Changing a nanobody against an SHSP domain-containing protein

The target is an SHSP domain-containing protein from Flammeovirga: MSDVVNVLDTVNPLDAQVPMNVKEYAEGFTVEIVIPGVKKEDVEIAIDQNKLVVTYKHTEVEQEGVTYLKREFVGKDFKRSFTLPNNINVEGINASYDDGILSVVLPKNTPAEKKTIEIS

The starting nanobody, numbered sequentially like the target, is: QVQLVESGGGVVQAGGSLRLSCAASGSIFKDNSVAWYRQAPGNVRRLVAAIGKRPNLINYEDSVRGRFTISRDNAENTVSLQMNSLKPEDTAIYYCNVISPDKRDKRPLFSWGQGTQVTVSS

Predicted structure:
Amino acid sequence: MSDVVNVLDTVNPLDAQVPMNVKEYAEGFTVEIVIPGVKKEDVEIAIDQNKLVVTYKHTEVEQEGVTYLKREFVGKDFKRSFTLPNNINVEGINASYDDGILSVVLPKNTPAEKKTIEIS
Amino acid sequence: QVQLVESGGGVVQAGGSLRLSCAASGSIFKDNSVAWYRQAPGNVRRLVAAIGKRPNLINYEDSVRGRFTISRDNAENTVSLQMNSLKPEDTAIYYCNVISPDKRDKRPLFSWGQGTQVTVSS
């Protein structure tokens, strides 16, 4: 199983190797991208026309005196783009990187508030 | 925890001007996108103007473009909305806000002020 996955990851474009979620809330959307072990300053997030474009340039760092006994992952460049919905406050897009997850927040132009419904 | 305070609202005749101001605790505006939203009677809150954190991109709702100007003063830690050529349809409660990822589930978290009423008489 891992050999098949490693072959696909090695041959496939960068997008196939980076897990992501897109979540919708009343207030907007959050895109989560799993990219452990990167520096956030090496991640670029841009708006190109009506697309959100996330780019990461991997910097290879080799340690001397090390032999990999098992290597199931390697760092790689990636680029992902997502078409924005029409109702996004583009200037309010921001991101955070915690615990290997890049979270990109896409706020709506007309955010709705969470409503708690009481049970009678 | 962000605390935002809007000021500058009031009653003005059509064609007049008002300048809204938003002050915040800490240096929140320097590193964040800031926006003005408004809520007219019977309507939802809607974006009026936004200023991005970098490179200071600015956008306006079509109905206010050319009449309203959003600006940021990082030294004073304030954001302003200069409103010129006011019309009765500009009557609303104006809110400034900052948007951040919620620490728990990373949803868009809107930090709102209390709002300031703007009323434009015909």
């Amino acid at each position: 199983m891992s050999d098949v996955v490693n072959v696909l990851d090695t041959v496939n474009p960068l997008d196939a190797q980076v897990p992501m979620n897109v979540k919708e809330y009343a207030e907007g959307f959050t895109v989560e991208i799993v990219i452990p072990g990167v520096k956030k300053e090496d991640v670029e997030i841009a708006i190109d026309q009506n697309k959100l474009v996330v780019t990461y340039k991997h910097t290879e760092v080799e340690q001397e005196g090390v032999t990999y006994l098992k290597r199931e992952f390697v760092g790689k460049d990636f680029k992902r783009s997502f078409t924005l919905p029409n109702n996004i406050n583009v200037e309010g897009i921001n991101a955070s990187y915690d615990d290997g997850i890049l979270s990109v927040v896409l706020p709506k132009n007309t955010p709705a508030e969470k409503k708690t419904i009481e049970i009678s | 925890q962000v605390q935002l305070v809007e000021s500058g609202g009031g009653v003005v005749q059509a064609g007049g001007s008002l300048r809204l101001s938003c002050a915040a605790s800490g240096s929140i505006f320097k590193d964040n996108s800031v926006a003005w939203y408004r809520q007219a009677p019977g309507n939802v809150r809607r974006l009026v103007a936004a200023i991005g954190k970098r490179p200071n991109l600015i956008n306006y709702e079509d109905s206010v473009r050319g009449r309203f100007t959003i600006s940021r003063d990082n030294a004073e830690n304030t954001v302003s909305l200069q409103m010129n050529s006011l019309k009765p349809e500009d009557t609303a409660i104006y809110y400034c806000n900052v948007i951040s990822p919620d620490k728990r589930d990373k949803r868009p978290l809107f930090s709102w002020g209390q709002g300031t009423q703007v009323t434009v008489s015909s």

All structures and outcomes here are computed predictions, untested by experiment.

1. The first candidate is L57T+P101H. The binder's L57, in CDR2, only grazes target E91, while P101, in CDR3, rests on target N94 and V105. The pair is predicted to be harmful, so the start remains the running best. T57 still grazes E91, and H101 lies against target S96. Binder D105 and K106 lose their backbone hydrogen bonds to target K23, Y25 and T30, which probably outweighs a little new packing nearby.

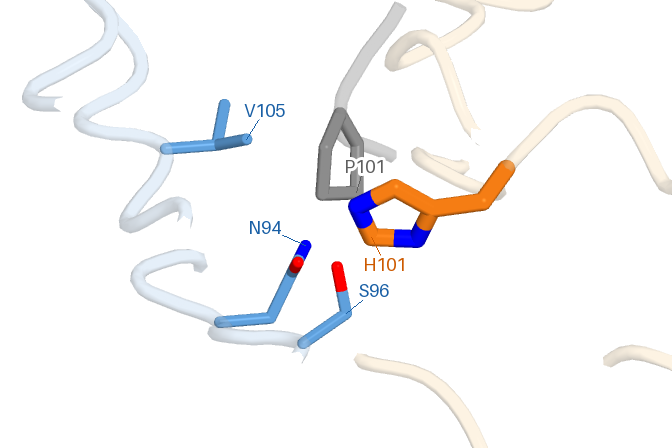
P101H near target N94, S96 and V105, with the old binder overlaid on the new pose, the old side chain gray, the new one orange and target residues blue. Here and below, any dashes link polar atoms that lie close in one sampled model; the discussion ignores those that don't recur across predictions.

2. R54L+P55L replaces two CDR2 residues that have no steady contact with the target. This is predicted to be very harmful, and the model cannot place the binder reliably. With no direct interaction at stake, the contacts offer no explanation.

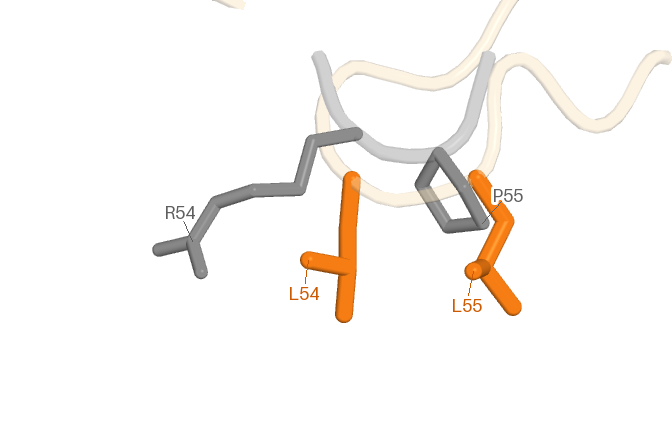
R54L+P55L overlaid on the earlier pose, with no target residue close enough to draw.

3. In A50K+I58H, also in CDR2, the alanine packs against target E91 and the isoleucine just brushes it. The prediction is that this is very harmful, with no dependable pose. Lysine might seem a natural partner for glutamate, but there may be little room where the alanine sits; the histidine could also be responsible.

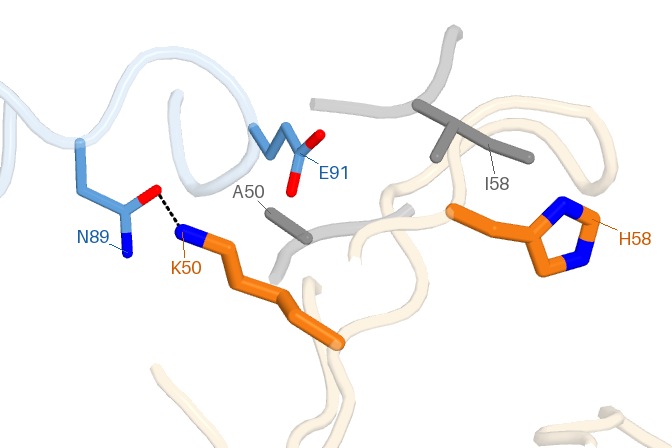
A50K+I58H beside target N89 and E91.

4. Next comes S33A+P55L+P101H. S33, in CDR1, hydrogen-bonds to the backbone of target E91, P55 has no steady partner, and P101 lies on target N94 and V105. Together they are predicted to be helpful, and this becomes the running best. A33 packs on target G92, while L55 stays free. H101 hydrogen-bonds to target N94 and S96 and retains the V105 contact, and binder K106 also bonds to S96, although binder I99 loses its backbone bond to N94. A ring that can both pack and hydrogen-bond plausibly suits this partly polar strand, but candidate 1 shows that histidine is no guarantee.

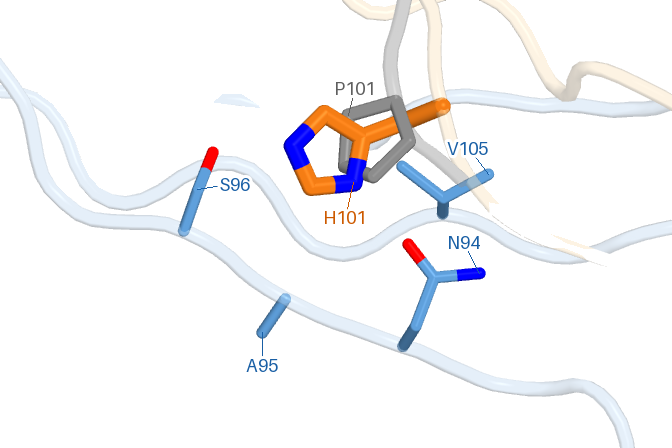
P101H with target N94, A95, S96 and V105.

5. R54L+N97S changes one residue in CDR2 and one in CDR3, neither in steady contact with the target. The combination is predicted to be helpful and is carried forward. Neither new side chain finds a partner, and binder H101 even loses its bond to target S96, so the contacts do not explain the gain. The running best now holds both leucines from candidate 2, so their effect seems to depend on the surrounding sequence.

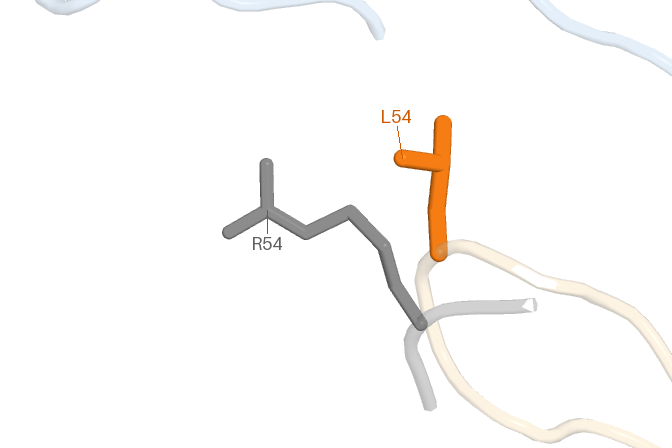
R54L, with no target residue within drawing range.

6. D105F+P108I alters CDR3, where D105 makes backbone hydrogen bonds to target K23 and Y25, and P108 nestles among target Y25, E27, G28, V105 and P107. These changes are predicted to be harmful. I108 keeps that packing, adds target L106 and makes a backbone bond to Y25, while F105 keeps only the K23 bond. Binder H101 gains contacts, but K106 loses its bond to target S96 and its salt bridge to D98, and A33 leaves target G92. Better local packing probably comes at the expense of the loop's other anchors.

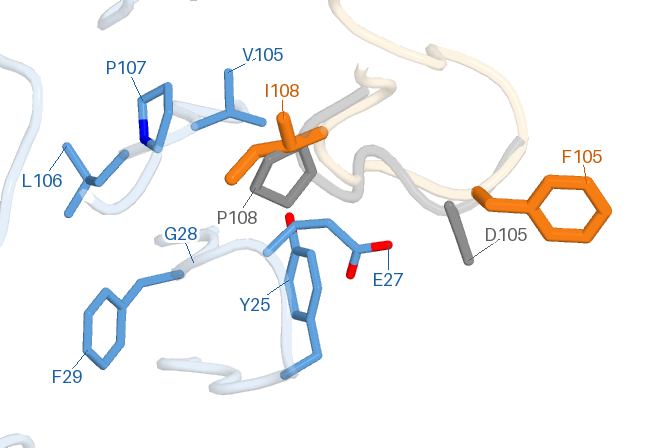
P108I+D105F, with target Y25, E27, G28, V105, L106 and P107.

7. K30E+N56D+L57T+L109F touches all three CDRs. Of the old residues, only L57 reaches the target, glancing off E91. The set is predicted to be helpful and becomes the running best. T57 now hydrogen-bonds to E91, and binder L54 settles onto target I45, I93 and N94; the other three new residues make no steady contact. A hydroxyl beside a carboxylate and a leucine against isoleucines are both plausible gains, though the threonine made no such bond in candidate 1 and cannot be credited alone.

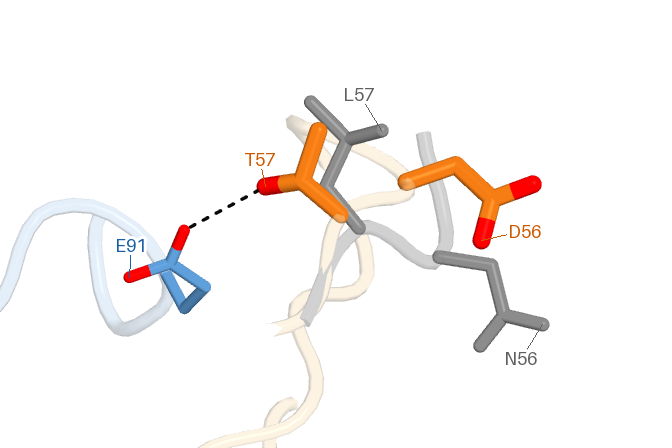
L57T+N56D alongside target E91.

8. In G52H+N59E+P108N+F110R, G52 skims target E91 and N59 packs against it. P108 occupies its site between target Y25 and V105, and F110 lies on target E27, P107 and P111. The model predicts this to be very harmful and finds no reliable pose. Likely costs are an acid placed beside E91 and polar side chains replacing two nonpolar CDR3 contacts.

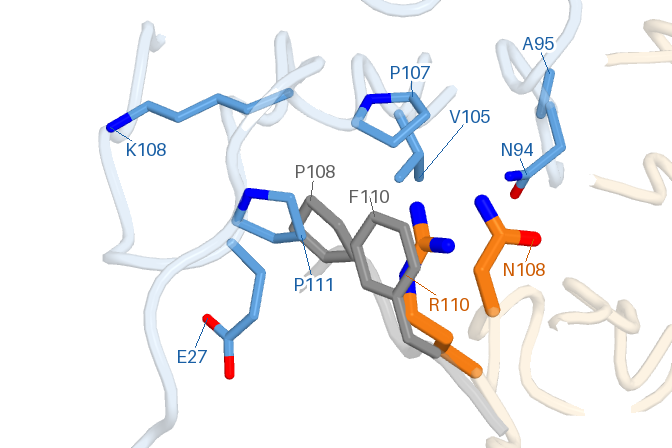
P108N+F110R overlaid on the earlier pose, near target E27, V105, P107 and P111.

9. K53S+P108N pairs a CDR2 lysine that hardly reaches target E91 with the proline packed against target Y25, V105 and P107. It is predicted to be very harmful, leaving the binder's placement uncertain. The proline is the likelier loss, since asparagine supplies neither its nonpolar ring nor its backbone restraint, but K53S may contribute.

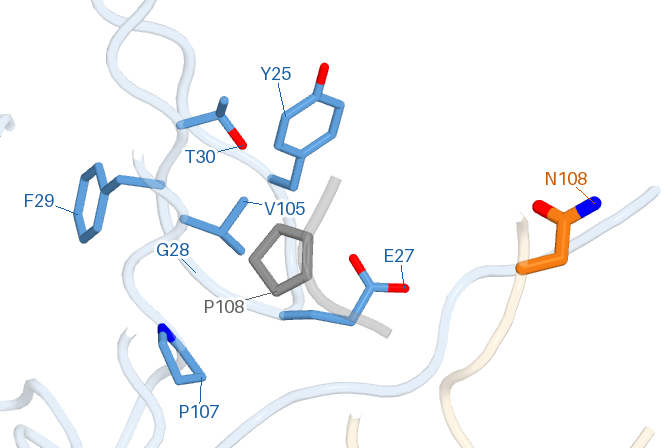
P108N overlaid on the earlier pose, among target Y25, E27, G28, V105 and P107.

10. I99T+R107M+F110A lies wholly in CDR3. I99 packs on target G92 and P107, and F110 on the target's P107 and P111 region. R107 lies on target Y25 and forms a salt bridge with E27, though it is also near the positive K114. The trio is predicted to be very harmful, and no trustworthy pose emerges. Removing the salt bridge while shrinking two hydrophobic side chains probably leaves too little to hold the loop.

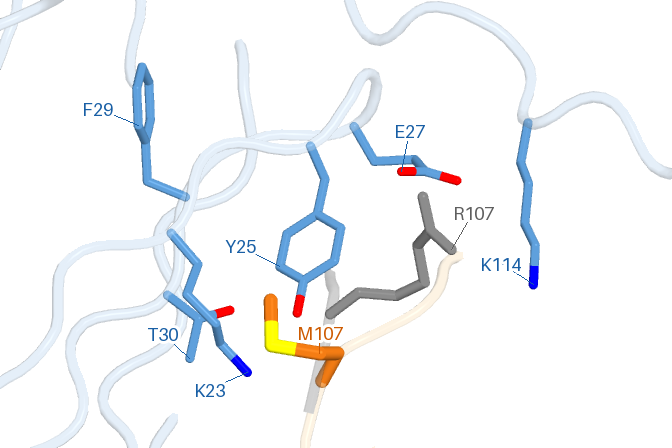
R107M overlaid on the earlier pose, near target Y25, E27 and K114.

11. With A50V+N59V+S100G, the first two positions pack on target E91, and S100, in CDR3, makes a backbone bond to target N94. The result is predicted to be very harmful. Both valines still touch E91, but G100 loses contact. Binder D31, K53 and L54 gain contacts at target N94 and A95, while A33 leaves G92 and framework Y37 loses its hold on target K108 and N109. This suggests a shifted binder, perhaps from branched side chains crowding E91 or from glycine loosening CDR3.

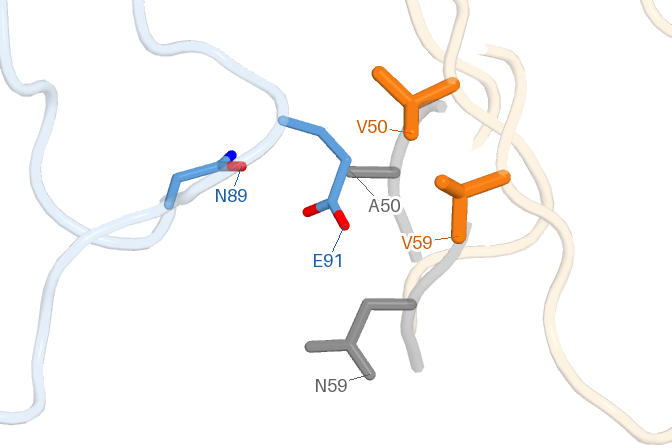
A50V+N59V beside target N89 and E91.

12. G52Y+K53R+F110I changes two CDR2 residues at the edge of target E91 and the phenylalanine lying on target E27, P107 and P111. It is predicted to be very harmful, with no well-defined pose. Tyrosine may not fit in a glycine's space, and isoleucine, although hydrophobic, lacks the flat face that suits proline rings.

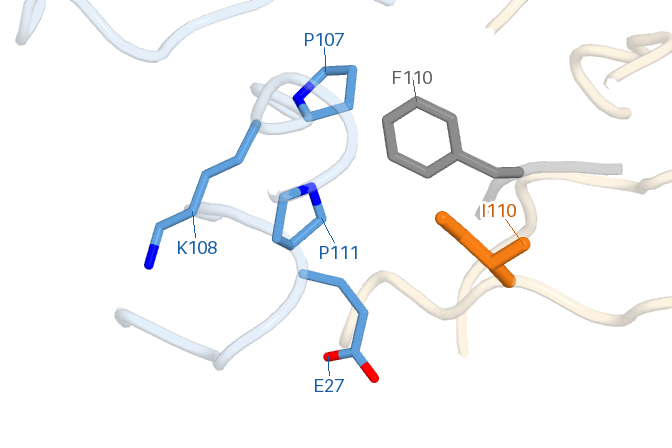
F110I with target E27, P107, K108 and P111.

13. In I58Q+H101D+P108L+F110N, I58 lightly touches target E91, H101 bonds to target N94 and packs on V105, and P108 and F110 both lean on target P107. The four are predicted to be very harmful, and the binder has no convincing placement. Three CDR3 packing residues go at once, which probably matters more than the peripheral I58.

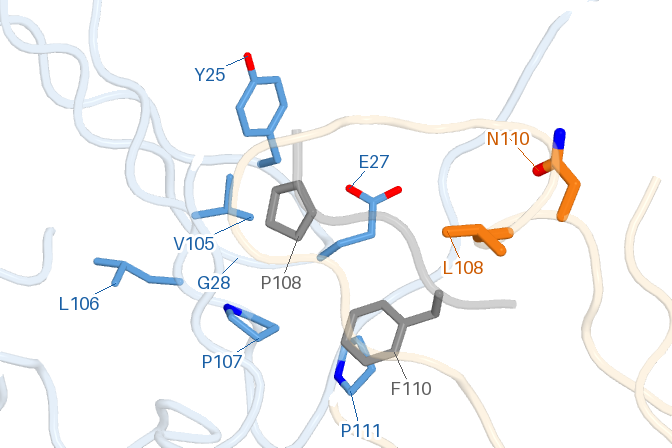
P108L+F110N overlaid on the earlier pose, near target Y25, V105, P107 and P111.

14. L54W+H101N+P108M replaces the leucine on target I45, I93 and N94, along with the histidine and proline that share target V105. The prediction is again very harmful, without a reliable pose. Tryptophan may be too large for the leucine's site, and neither asparagine nor flexible methionine reproduces the ring it replaces.

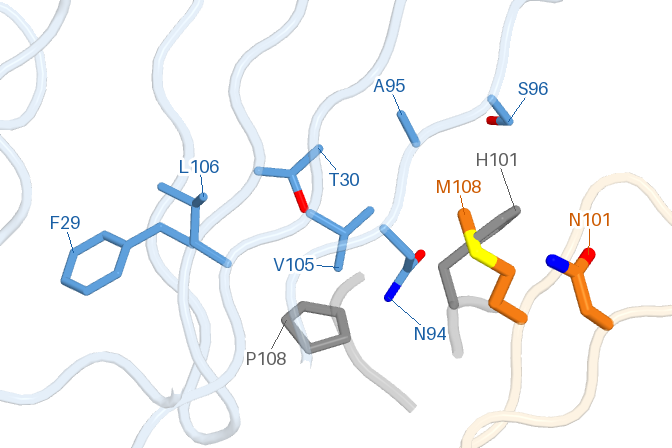
P108M+H101N overlaid on the earlier pose, near target F29, N94, S96 and V105.

15. Now consider A35G+I99V+K106R+R107K. A35, in CDR1, grazes target N89, and I99 packs on target G92 and P107. K106 engages target T30, S96, D98 and S103, while R107 engages Y25 and E27. These conservative changes are predicted to be harmful. V99 keeps its packing and both salt bridges survive, but R106 lacks the S96 bond and G35 loses its faint contact. The shape of the basic side chains may matter as well as their charge.

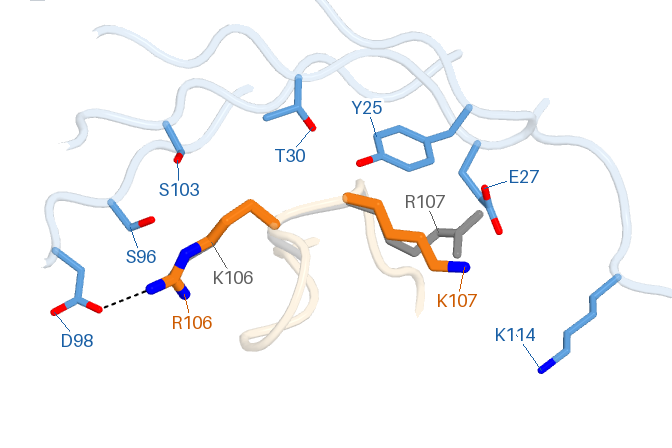
K106R+R107K with target Y25, E27, T30, S96, D98 and S103.

16. N59S+R107Y+F110L takes the asparagine from target E91, the arginine from target Y25 and E27, and the phenylalanine from target P107 and P111. This candidate is predicted to be very harmful, its pose unresolved. Tyrosine cannot form the E27 salt bridge, and leucine probably covers the prolines less well.

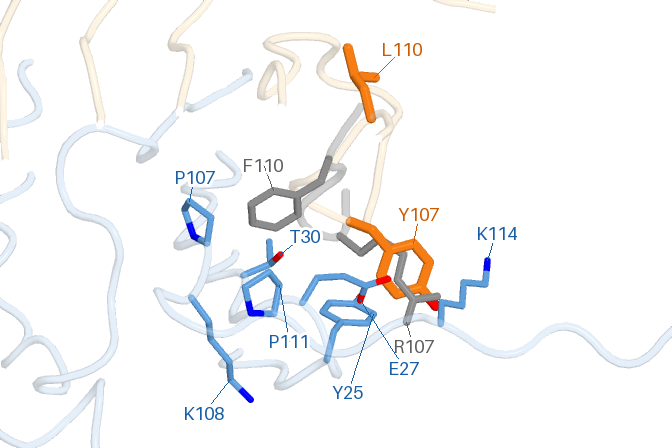
R107Y+F110L overlaid on the earlier pose, near target Y25, E27, P107 and P111.

17. For I58Y+H101E+P108L, the old contacts are I58's slight touch on target E91, H101's hold on target N94 and V105, and P108's packing around target Y25 and P107. The changes are predicted to be very harmful, and no pose can be trusted. As in candidate 13, an acid at binder position 101 accompanies leucine at 108. The acid may sit poorly against V105, but the effects cannot be separated.

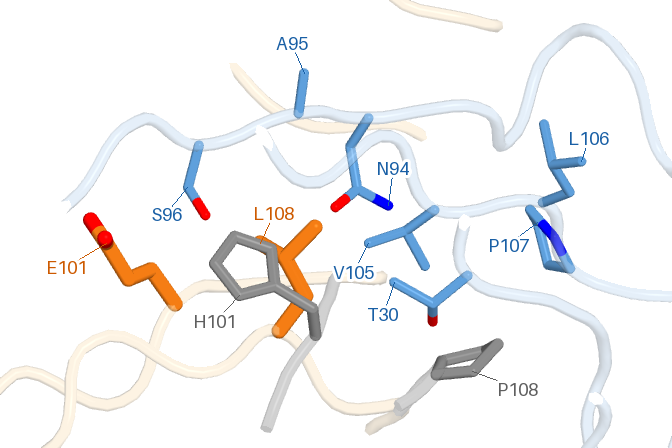
P108L+H101E overlaid on the earlier pose, near target N94, S96, V105 and P107.

18. In A33S+K53R+T57I, A33 rests on target G92, K53 skims target E91, and T57 hydrogen-bonds to that glutamate. The combination is predicted to be very harmful. S33 keeps the G92 contact and regains its bond to the E91 backbone, R53 stays peripheral, and I57 merely packs on E91. Losing the threonine's hydroxyl is a plausible cost, though the contacts hardly account for so large a drop.

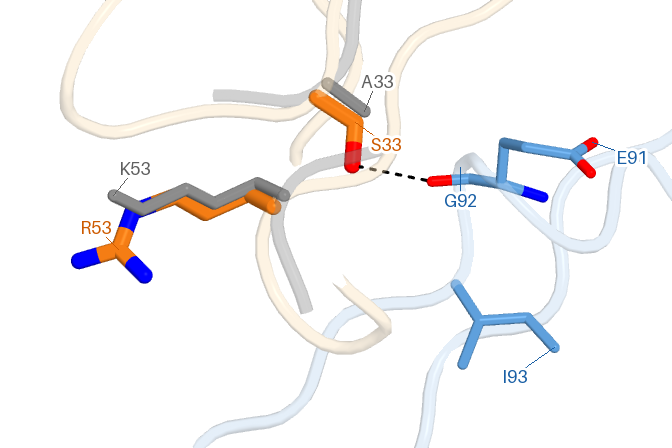
A33S+K53R with target E91, G92 and I93.

The best design overall is candidate 7, carrying K30E+S33A+R54L+P55L+N56D+L57T+N97S+P101H+L109F. It is predicted to be far better than the start, with a confidently modelled interface.

Its sequence is: QVQLVESGGGVVQAGGSLRLSCAASGSIFEDNAVAWYRQAPGNVRRLVAAIGKLLDTINYEDSVRGRFTISRDNAENTVSLQMNSLKPEDTAIYYCSVISHDKRDKRPFFSWGQGTQVTVSS

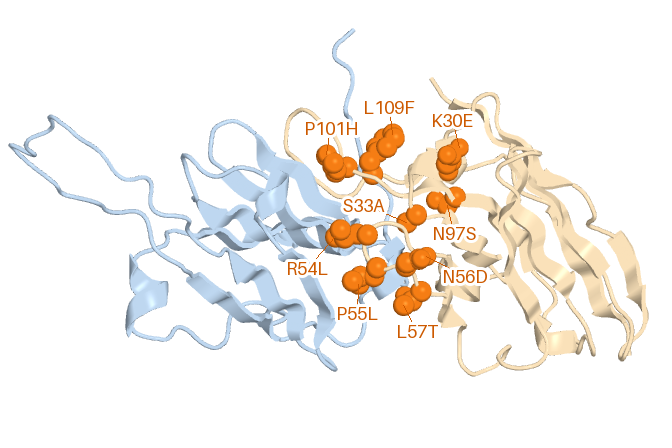
The final complex, with the target pale blue, the binder pale orange and side chains that differ from the start as orange spheres.

For this target, the predictions favor a CDR3 that lies along the strands and makes backbone hydrogen bonds to target K23, Y25, T30 and N94. On the binder, they favor I99, P108 and F110 as nonpolar cover around target P107, H101 to bond with target N94 while packing on V105, and K106 and R107 to pair with target D98 and E27. Every candidate replacing P108 or F110 fares worse, though always with other changes present.

Around the target's short helix at V90 to G92, the predictions favor small binder residues at 33, 50 and 52, with polar T57 and N59 against target E91. Binder L54 covers target I45 and I93, and L55 in the final model packs on target I47 and V90. The framework residues Y37, V44, R46, L47 and W112 complete the interface against target N89 and K108 to P111.

The predictions argue against added bulk beside target E91, an acid at binder position 101, loss of either salt bridge, and extra packing that displaces existing polar contacts. Because the changes come in groups, these are preferences of whole combinations, and a change that fares poorly in one setting can belong to a better design in another.